Researcher: The target is a peptidase from Cardiobacterium: MNKTFLAILSLAALTSGTFAFADQRDEQQALAQSKISATEAVAIAEKASGARADNLELDMKNGRAVFDLDLRNGHEEYDIHVDAVSGDIIKNHHEHDDDQAHNPGIDMTQAIAAAEKAVSAKVVDIELERTVQGLIYQVELLGGNGERHYVDVDAADGKILRGATP

The starting design is an 81-residue minibinder: GPMVEALRAFDAGEIDAEELARRLLDGLTPENLELLSKRNRKKAEELIAALRAGADPEFFQDREVRRIIARLDRKLERRAQ

Computed backbone of the complex, before any changes:
């Protein structure tokens, strides 16, 4: 491969890496901005709704770090946004849903604790999901150097099923 | 994954918005949607509807749209084992 072709490929790789870094930078910025932990955001949203969290993600919305949560109580589904700096609820919407809530043996805060203990990283995404291996909290975490970790936590007992490797 | 790669190609000027929409729709098959959580499936369905309605280049510059694309791509890759 000639040097001109390699230089072009290297520039294209930097462009792709720049896009990936920009996306990762936004999550890192949201995490750095945050004064409320994922566990605290879950507690705030569960208290406000009387429901159990089954999804949380940390996001940047208009320059503002926000925890975006889904929660369920029977057939009531809640979409709650918690400001990651103040802890204020900035959106609380709910509606009737015909689908039944999952019934995990551990709640989301227990799954967060298990995943963060297994790796030295902070939760940025967690969701409760029925899989072929059973009911699982699927967790994504960011480390201090921006590396992304993936951890599966058994929703029945909190056991780490995958991703305990830093 | 393939959705983020399509977005990179669009940013690089290698494909236009119409081709980007086509590639994103190719990744959002009924089979792939079944791999997603209910929340992410709802987001994917909203994205599919917008793409079929004729999303223009400005739609793909929206930060929230780009985050949804990246999130769906990560979730599909993780669950496609």
């Amino acid at each position: 491969m000639n040097k001109t072709f390699l230089a072009i490929l290297s520039l294209a790789a930097l462009t792709s890496g720049t896009f990936a870094f920009a996306d990762q930078r936004d999550e890192q910025q949201a995490l750095a901005q945050s004064k409320i932990s994922a566990t605290e955001a879950v507690a705030i949203a569960e208290k406000a709704s009387g429901a159990r969290a089954d999804n949380l993600e940390l996001d940047m919305k208009n320059g503002r770090a926000v925890f975006d949560l889904d929660l369920r109580n029977g057939h009531e589904e809640y979409d709650i946004h918690v400001d990651a700096v103040s802890g204020d609820i900035i959106k609380n919407h709910h509606e009737h849903d015909d689908d039944q809530a999952h019934n995990p043996g551990i709640d989301m805060t227990q799954a967060i604790a298990a995943a963060e203990k297994a790796v030295s990283a902070k939760v940025v995404d967690i969701e409760l999901e029925r899989t072929v291996q059973g009911l699982i909290y699927q967790v994504e975490l960011l480390g201090g150097n921006g590396e992304r970790h993936y951890v599966d936590v058994d929703a029945a007992d909190g056991k780490i099923l995958r991703g305990a490797t830093p | 994954g393939p959705m983020v790669e399509a977005l990179r190609a669009f940013d690089a000027g290698e494909i236009d918005a119409e081709e980007l929409a086509r590639r994103l729709l190719d990744g959002l098959t009924p089979e792939n949607l079944e791999l997603l959580s209910k929340r992410n499936r709802k987001k994917a369905e909203e994205l599919i509807a917008a793409l079929r309605a004729g999303a223009d280049p400005e739609f793909f510059q929206d930060r929230e749209v780009r985050r949804i694309i990246a999130r769906l791509d990560r979730k599909l890759e993780r669950r496609a084992q």

What is the site like?

Modeller: It is largely acidic, spanning a target helix around Asp26 and strands bearing Glu57, Asp70, Glu127 and Glu140. The binder meets it mainly with arginines and lysines from helices 4 and 6. All structures and outcomes here are computed, not measured.

Researcher: The first trial is R78K. Binder Arg78, in helix 6, rests against target Gln138 and Tyr150, pairs with Glu140 and Asp152, and hydrogen-bonds to the backbone of Val139 and Val151.

Modeller: The variant is a far poorer predicted binder than the start, our incumbent, and has no reliable placement. Lysine keeps the charge but probably cannot replace arginine's flat, hydrogen-bonding guanidinium group.

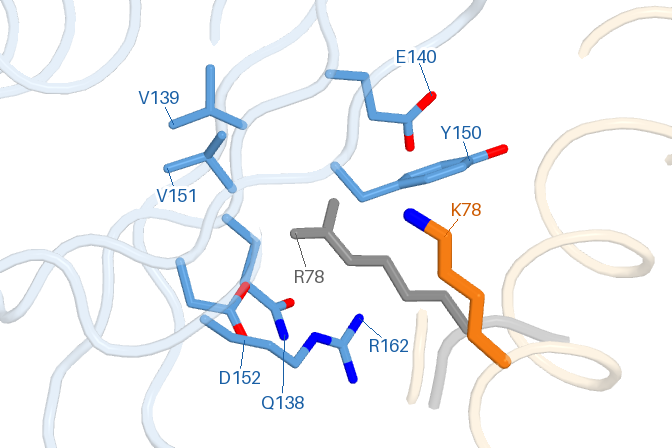
R78K overlaid on the earlier pose near target Glu140, Tyr150 and Asp152, with the old side chain gray, the new one orange and target residues blue. Throughout, dashed lines are the polar contacts of just the one model drawn; some don't hold up in repeat predictions, and the text doesn't count them.

Researcher: What about Q81L? The binder's terminal Gln81 only grazes target Arg162.

Modeller: It is predicted to be neutral, so the incumbent stays. Leu81 finds no lasting partner.

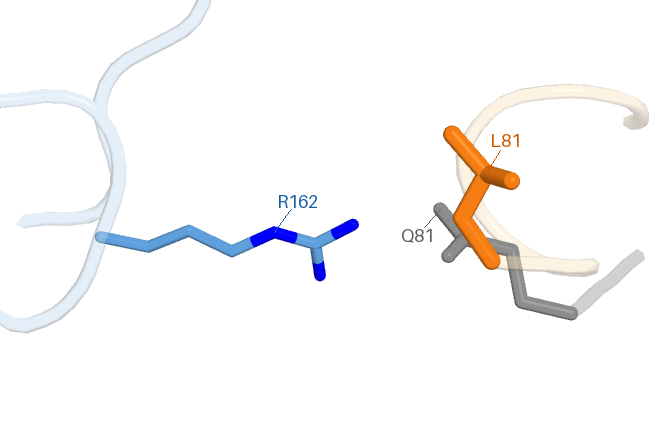
Q81L beside target Arg162.

Researcher: And R71M? Binder Arg71, in helix 6, lies against target Glu57 and forms salt bridges with it, Asp125 and Glu127.

Modeller: That is expected to reduce affinity and is dropped. The pose becomes uncertain, plausibly because methionine offers those carboxylates no countercharge.

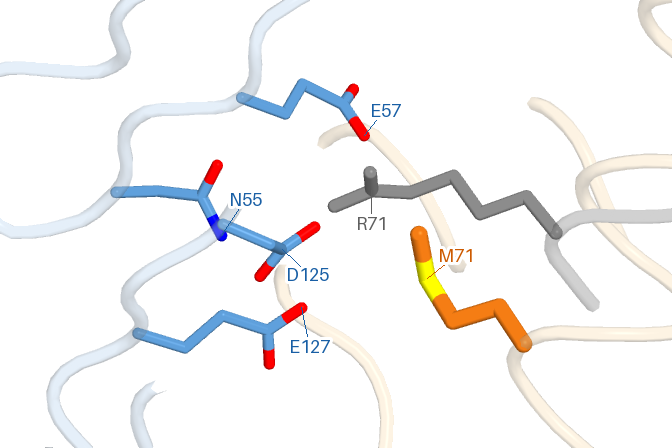
R71M with target Glu57, Asp125 and Glu127.

Researcher: R67M makes the same swap a turn earlier. Binder Arg67 pairs with target Asp59 and hydrogen-bonds to the backbone of Met60.

Modeller: This is a better predicted binder and becomes the incumbent. The pose shifts, and Met67 nestles against target Asp26, Glu27, Asp59 and Met60, while binder Lys43 now pairs with Asp59. Packing seems to matter more than charge here.

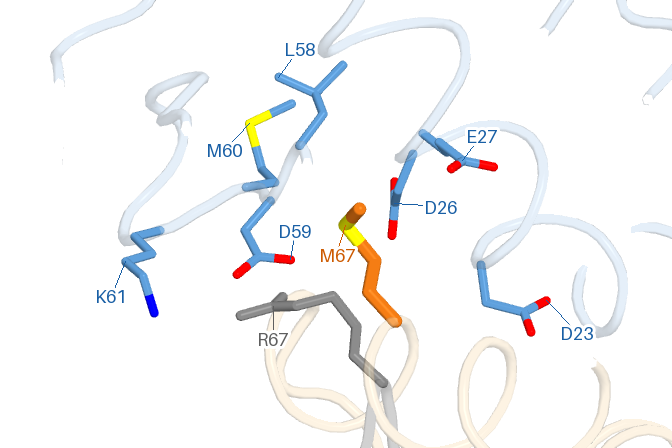
R67M among target Asp26, Glu27, Asp59 and Met60.

Researcher: How does Q81R fare? Binder Gln81 now has no persistent target contact.

Modeller: Predicted affinity is essentially unchanged, and Gln81 stays. Arginine finds no steady partner either, so this end appears to contribute little.

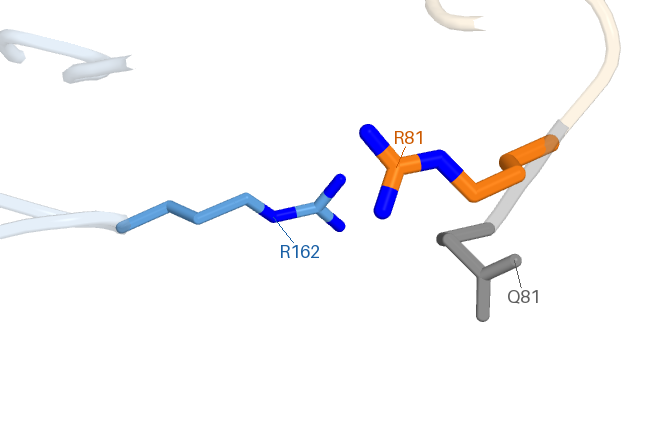
Q81R near target Arg162.

Researcher: Next is K43L/R63K. Binder Lys43, in helix 4, pairs with target Glu57 and Asp59. Binder Arg63, in helix 6, pairs with Asp26, leans on Met60 and hydrogen-bonds to Gln29.

Modeller: Together they are predicted to be strongly deleterious and are discarded. No dependable pose emerges, and the loss cannot be assigned to either edit.

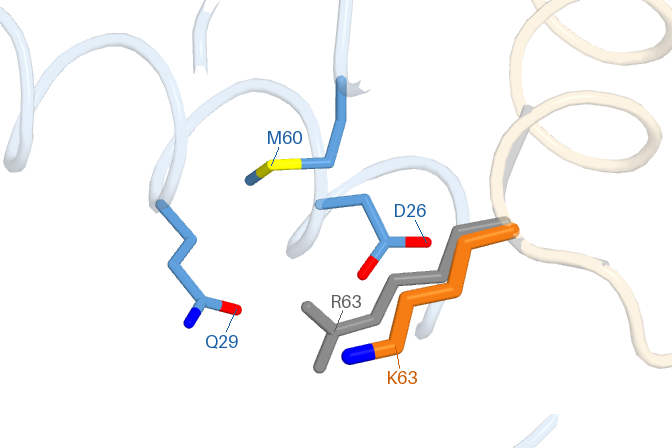
R63K overlaid on the earlier pose, with target Asp26, Gln29 and Met60.

Researcher: Consider R39K. Binder Arg39, in helix 4, packs against and pairs with target Glu57, Asp68 and Asp70.

Modeller: A large drop in affinity is expected, so the incumbent stands. Lys39 pairs with target Asp68, Asp70 and Asp79 but leaves Glu57, and binder Lys43 loses its salt bridges as the pose moves. Positive charge alone appears insufficient.

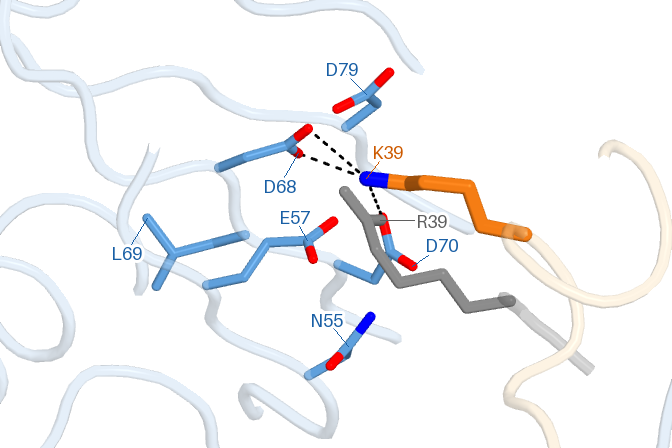
R39K with target Glu57, Asp68, Asp70 and Asp79.

Researcher: What of R71Y? Binder Arg71 now pairs with target Glu57, Asp59 and Asp125 and hydrogen-bonds to the backbone of Leu58.

Modeller: It is a much poorer predicted binder and is set aside. In a shifted pose, Tyr71 keeps only the packing against Glu57. Like methionine, it suggests that bulk cannot replace charge in this acidic cluster.

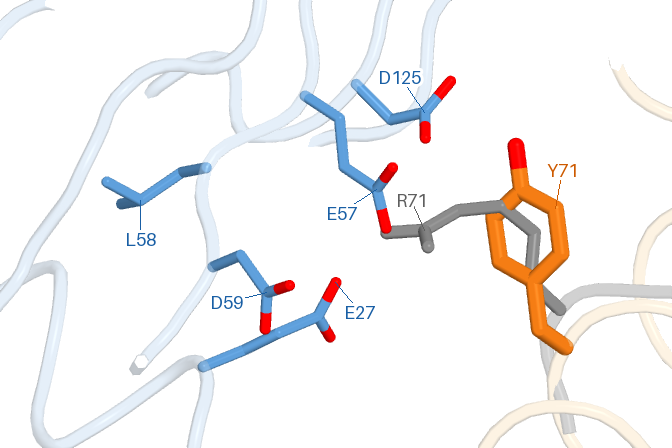
R71Y with target Glu57, Leu58, Asp59 and Asp125.

Researcher: And A12L? Binder Ala12, in helix 1, has no regular contact with the target.

Modeller: The edit is predicted to be neutral and is not kept. Leu12 just brushes target Phe21, probably too lightly to matter.

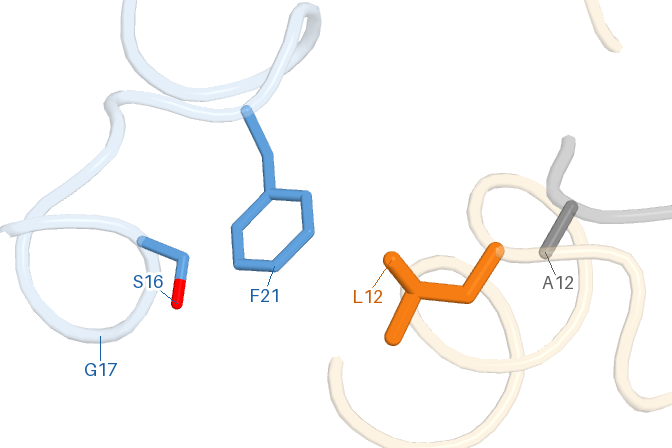
A12L near target Phe21.

Researcher: Then L7F/Q61D, in binder helices 1 and 5. Neither Leu7 nor Gln61 consistently touches the target in the incumbent.

Modeller: The pair is expected to reduce affinity sharply and is dropped. The binder has no convincing placement, which the contacts do not explain.

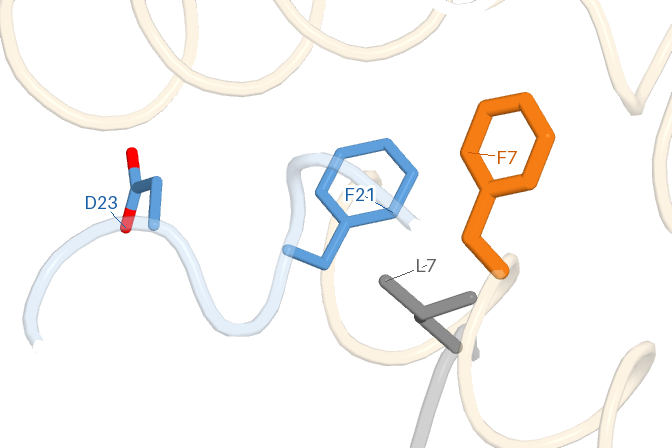
L7F near target Phe21 and Asp23.

Researcher: What happens with R63Q? Binder Arg63 still pairs with target Asp26, touches Met60 and hydrogen-bonds to Gln29.

Modeller: It is expected to enhance affinity greatly, giving a new incumbent. Gln63 hydrogen-bonds to Asp26 and Gln29 and still packs against Met60. A shorter, neutral amide may fit more comfortably, though such similar contacts hardly explain the size of the gain.

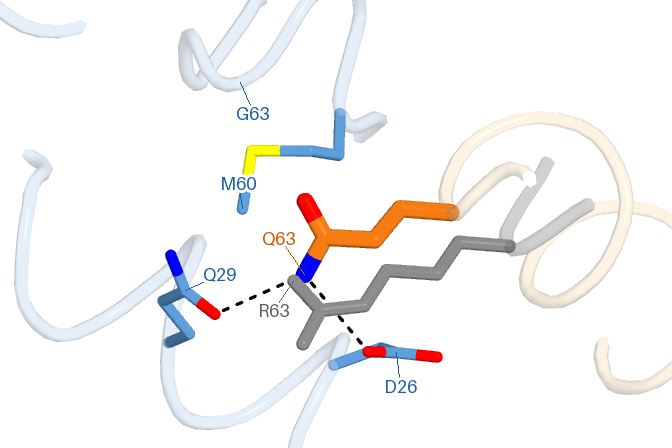
R63Q with target Asp26, Gln29 and Met60.

Researcher: Next, R66V. Binder Arg66, in helix 6, forms a salt bridge with target Asp26.

Modeller: That is predicted to be highly deleterious, so Arg66 stays. Val66 merely skims target Ala22 and Asp23, and the pose shifts. Valine probably lacks the reach and charge for Asp26, and its branching suits helices poorly.

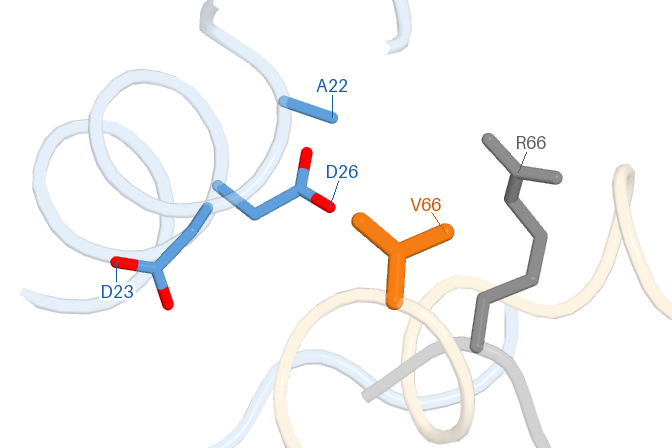
R66V with target Ala22, Asp23 and Asp26.

Researcher: How about R8K/K43S? Binder Arg8, in helix 1, rests on target Phe21 and pairs with Asp23. Binder Lys43 now sits near the like-charged target Lys61.

Modeller: The combination is predicted to be neutral and is not adopted. Neither new residue holds a target contact. Both old side chains may be dispensable, or their effects may cancel.

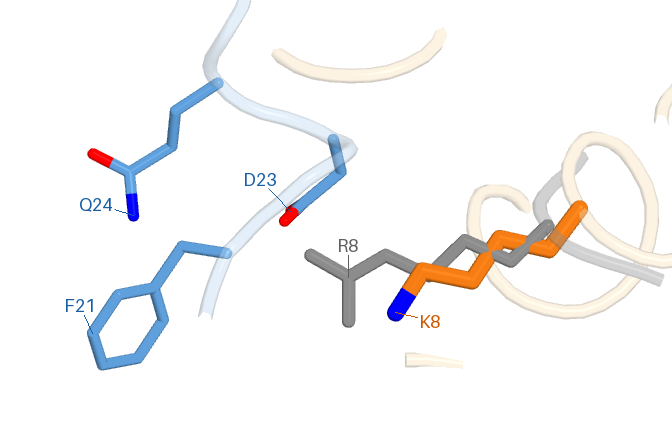
R8K near target Phe21 and Asp23.

Researcher: And L7Q? Binder Leu7 makes only glancing contact with target Asp23.

Modeller: This is a poorer predicted binder, and the incumbent remains. Gln7 has no stable target contact, the pose moves, and binder Arg8 and Lys75 lose salt bridges to target Asp23 and Asp125. Leucine may support the binder's own fold.

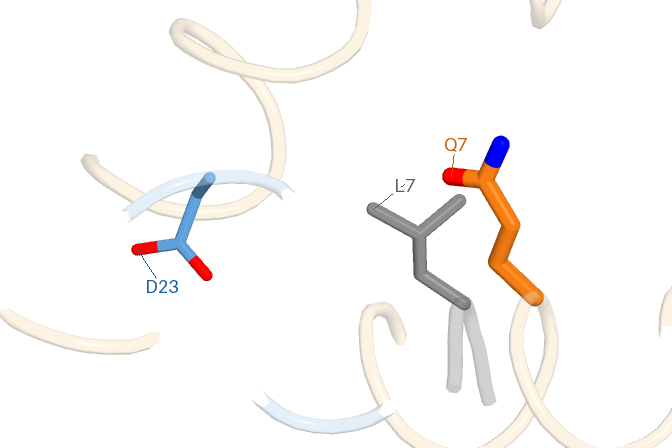
L7Q near target Asp23.

Researcher: What about K75I? Binder Lys75, in helix 6, pairs with target Asp125, Glu127 and Glu140.

Modeller: Reduced affinity is expected, so Lys75 is retained. Ile75 engages nothing steadily, and binder Arg78 loses its hold on target Gln138 and Val151. These carboxylates likely need a positive partner.

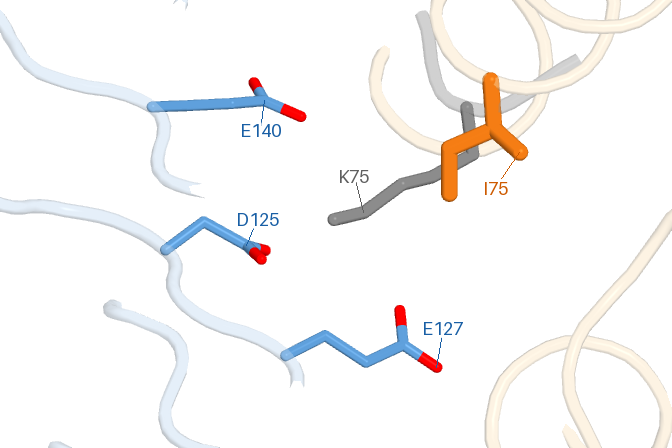
K75I with target Asp125, Glu127 and Glu140.

Researcher: Now K38R/R39H, in helix 4. Binder Lys38 pairs with target Glu77 and Asp97, close to the like-charged Arg72. Binder Arg39 pairs with Glu57, Asp68 and Asp70.

Modeller: The pair is predicted to be beneficial and becomes the incumbent. Arg38 keeps the same partners, while His39 packs against and hydrogen-bonds to target Asn55, Glu57 and Asp70. Flat, hydrogen-bonding histidine may hold Glu57 as arginine did and lysine did not, but neither edit can be credited alone.

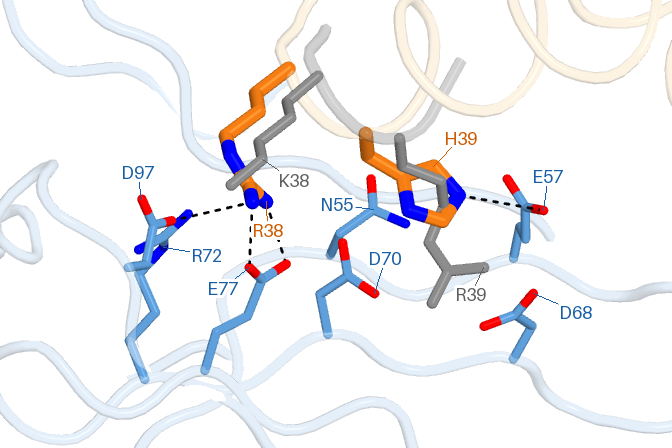
K38R/R39H with target Asn55, Glu57, Asp70, Glu77 and Asp97.

Researcher: And R78W? Binder Arg78 now lies against target Tyr150 and pairs with Asp152.

Modeller: It is expected to reduce affinity and is not kept. Trp78 packs against target Tyr150 and Arg162, but the Asp152 salt bridge is gone. Taken with the lysine result, this suggests the position needs both charge and a flat face.

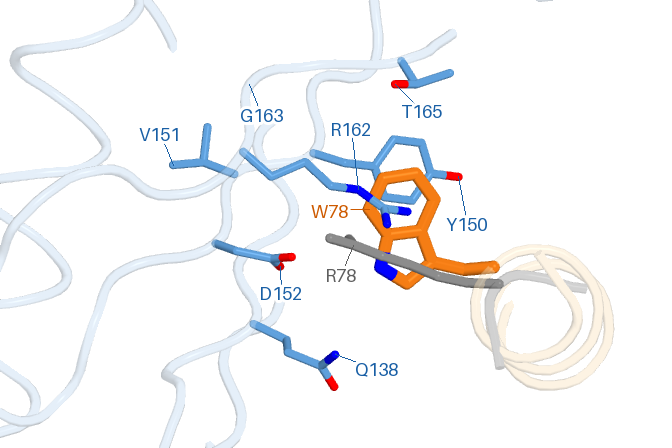
R78W with target Tyr150, Asp152 and Arg162.

Researcher: Which design is best overall?

Modeller: The one carrying K38R/R39H/R63Q/M67 in place of the original residues, a far better predicted binder than the start, with a confidently modelled interface: GPMVEALRAFDAGEIDAEELARRLLDGLTPENLELLSRHNRKKAEELIAALRAGADPEFFQDQEVRMIIARLDRKLERRAQ

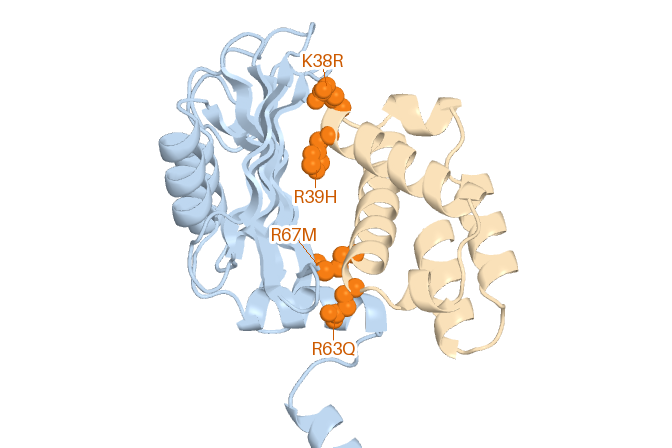
The final complex, with the target pale blue, the binder pale orange and side chains that differ from the start as orange spheres.

Researcher: So what does this target want?

Modeller: The predictions favor positive side chains along binder helix 6: Arg66 for target Asp26, Arg71 and Lys75 for the acidic cluster around Asp125, and Arg78 for Tyr150 and Asp152. Near target Met60, they favor uncharged residues, with binder Gln63 hydrogen-bonding and Met67 packing. In helix 4, they favor Arg38 together with His39, which reaches target Asn55, Glu57 and Asp70.

They argue against replacing those helix 6 charges with hydrophobic residues, substituting lysine at binder positions 39 or 78, or disturbing binder Leu7. The edits at binder positions 12 and 81 make little predicted difference.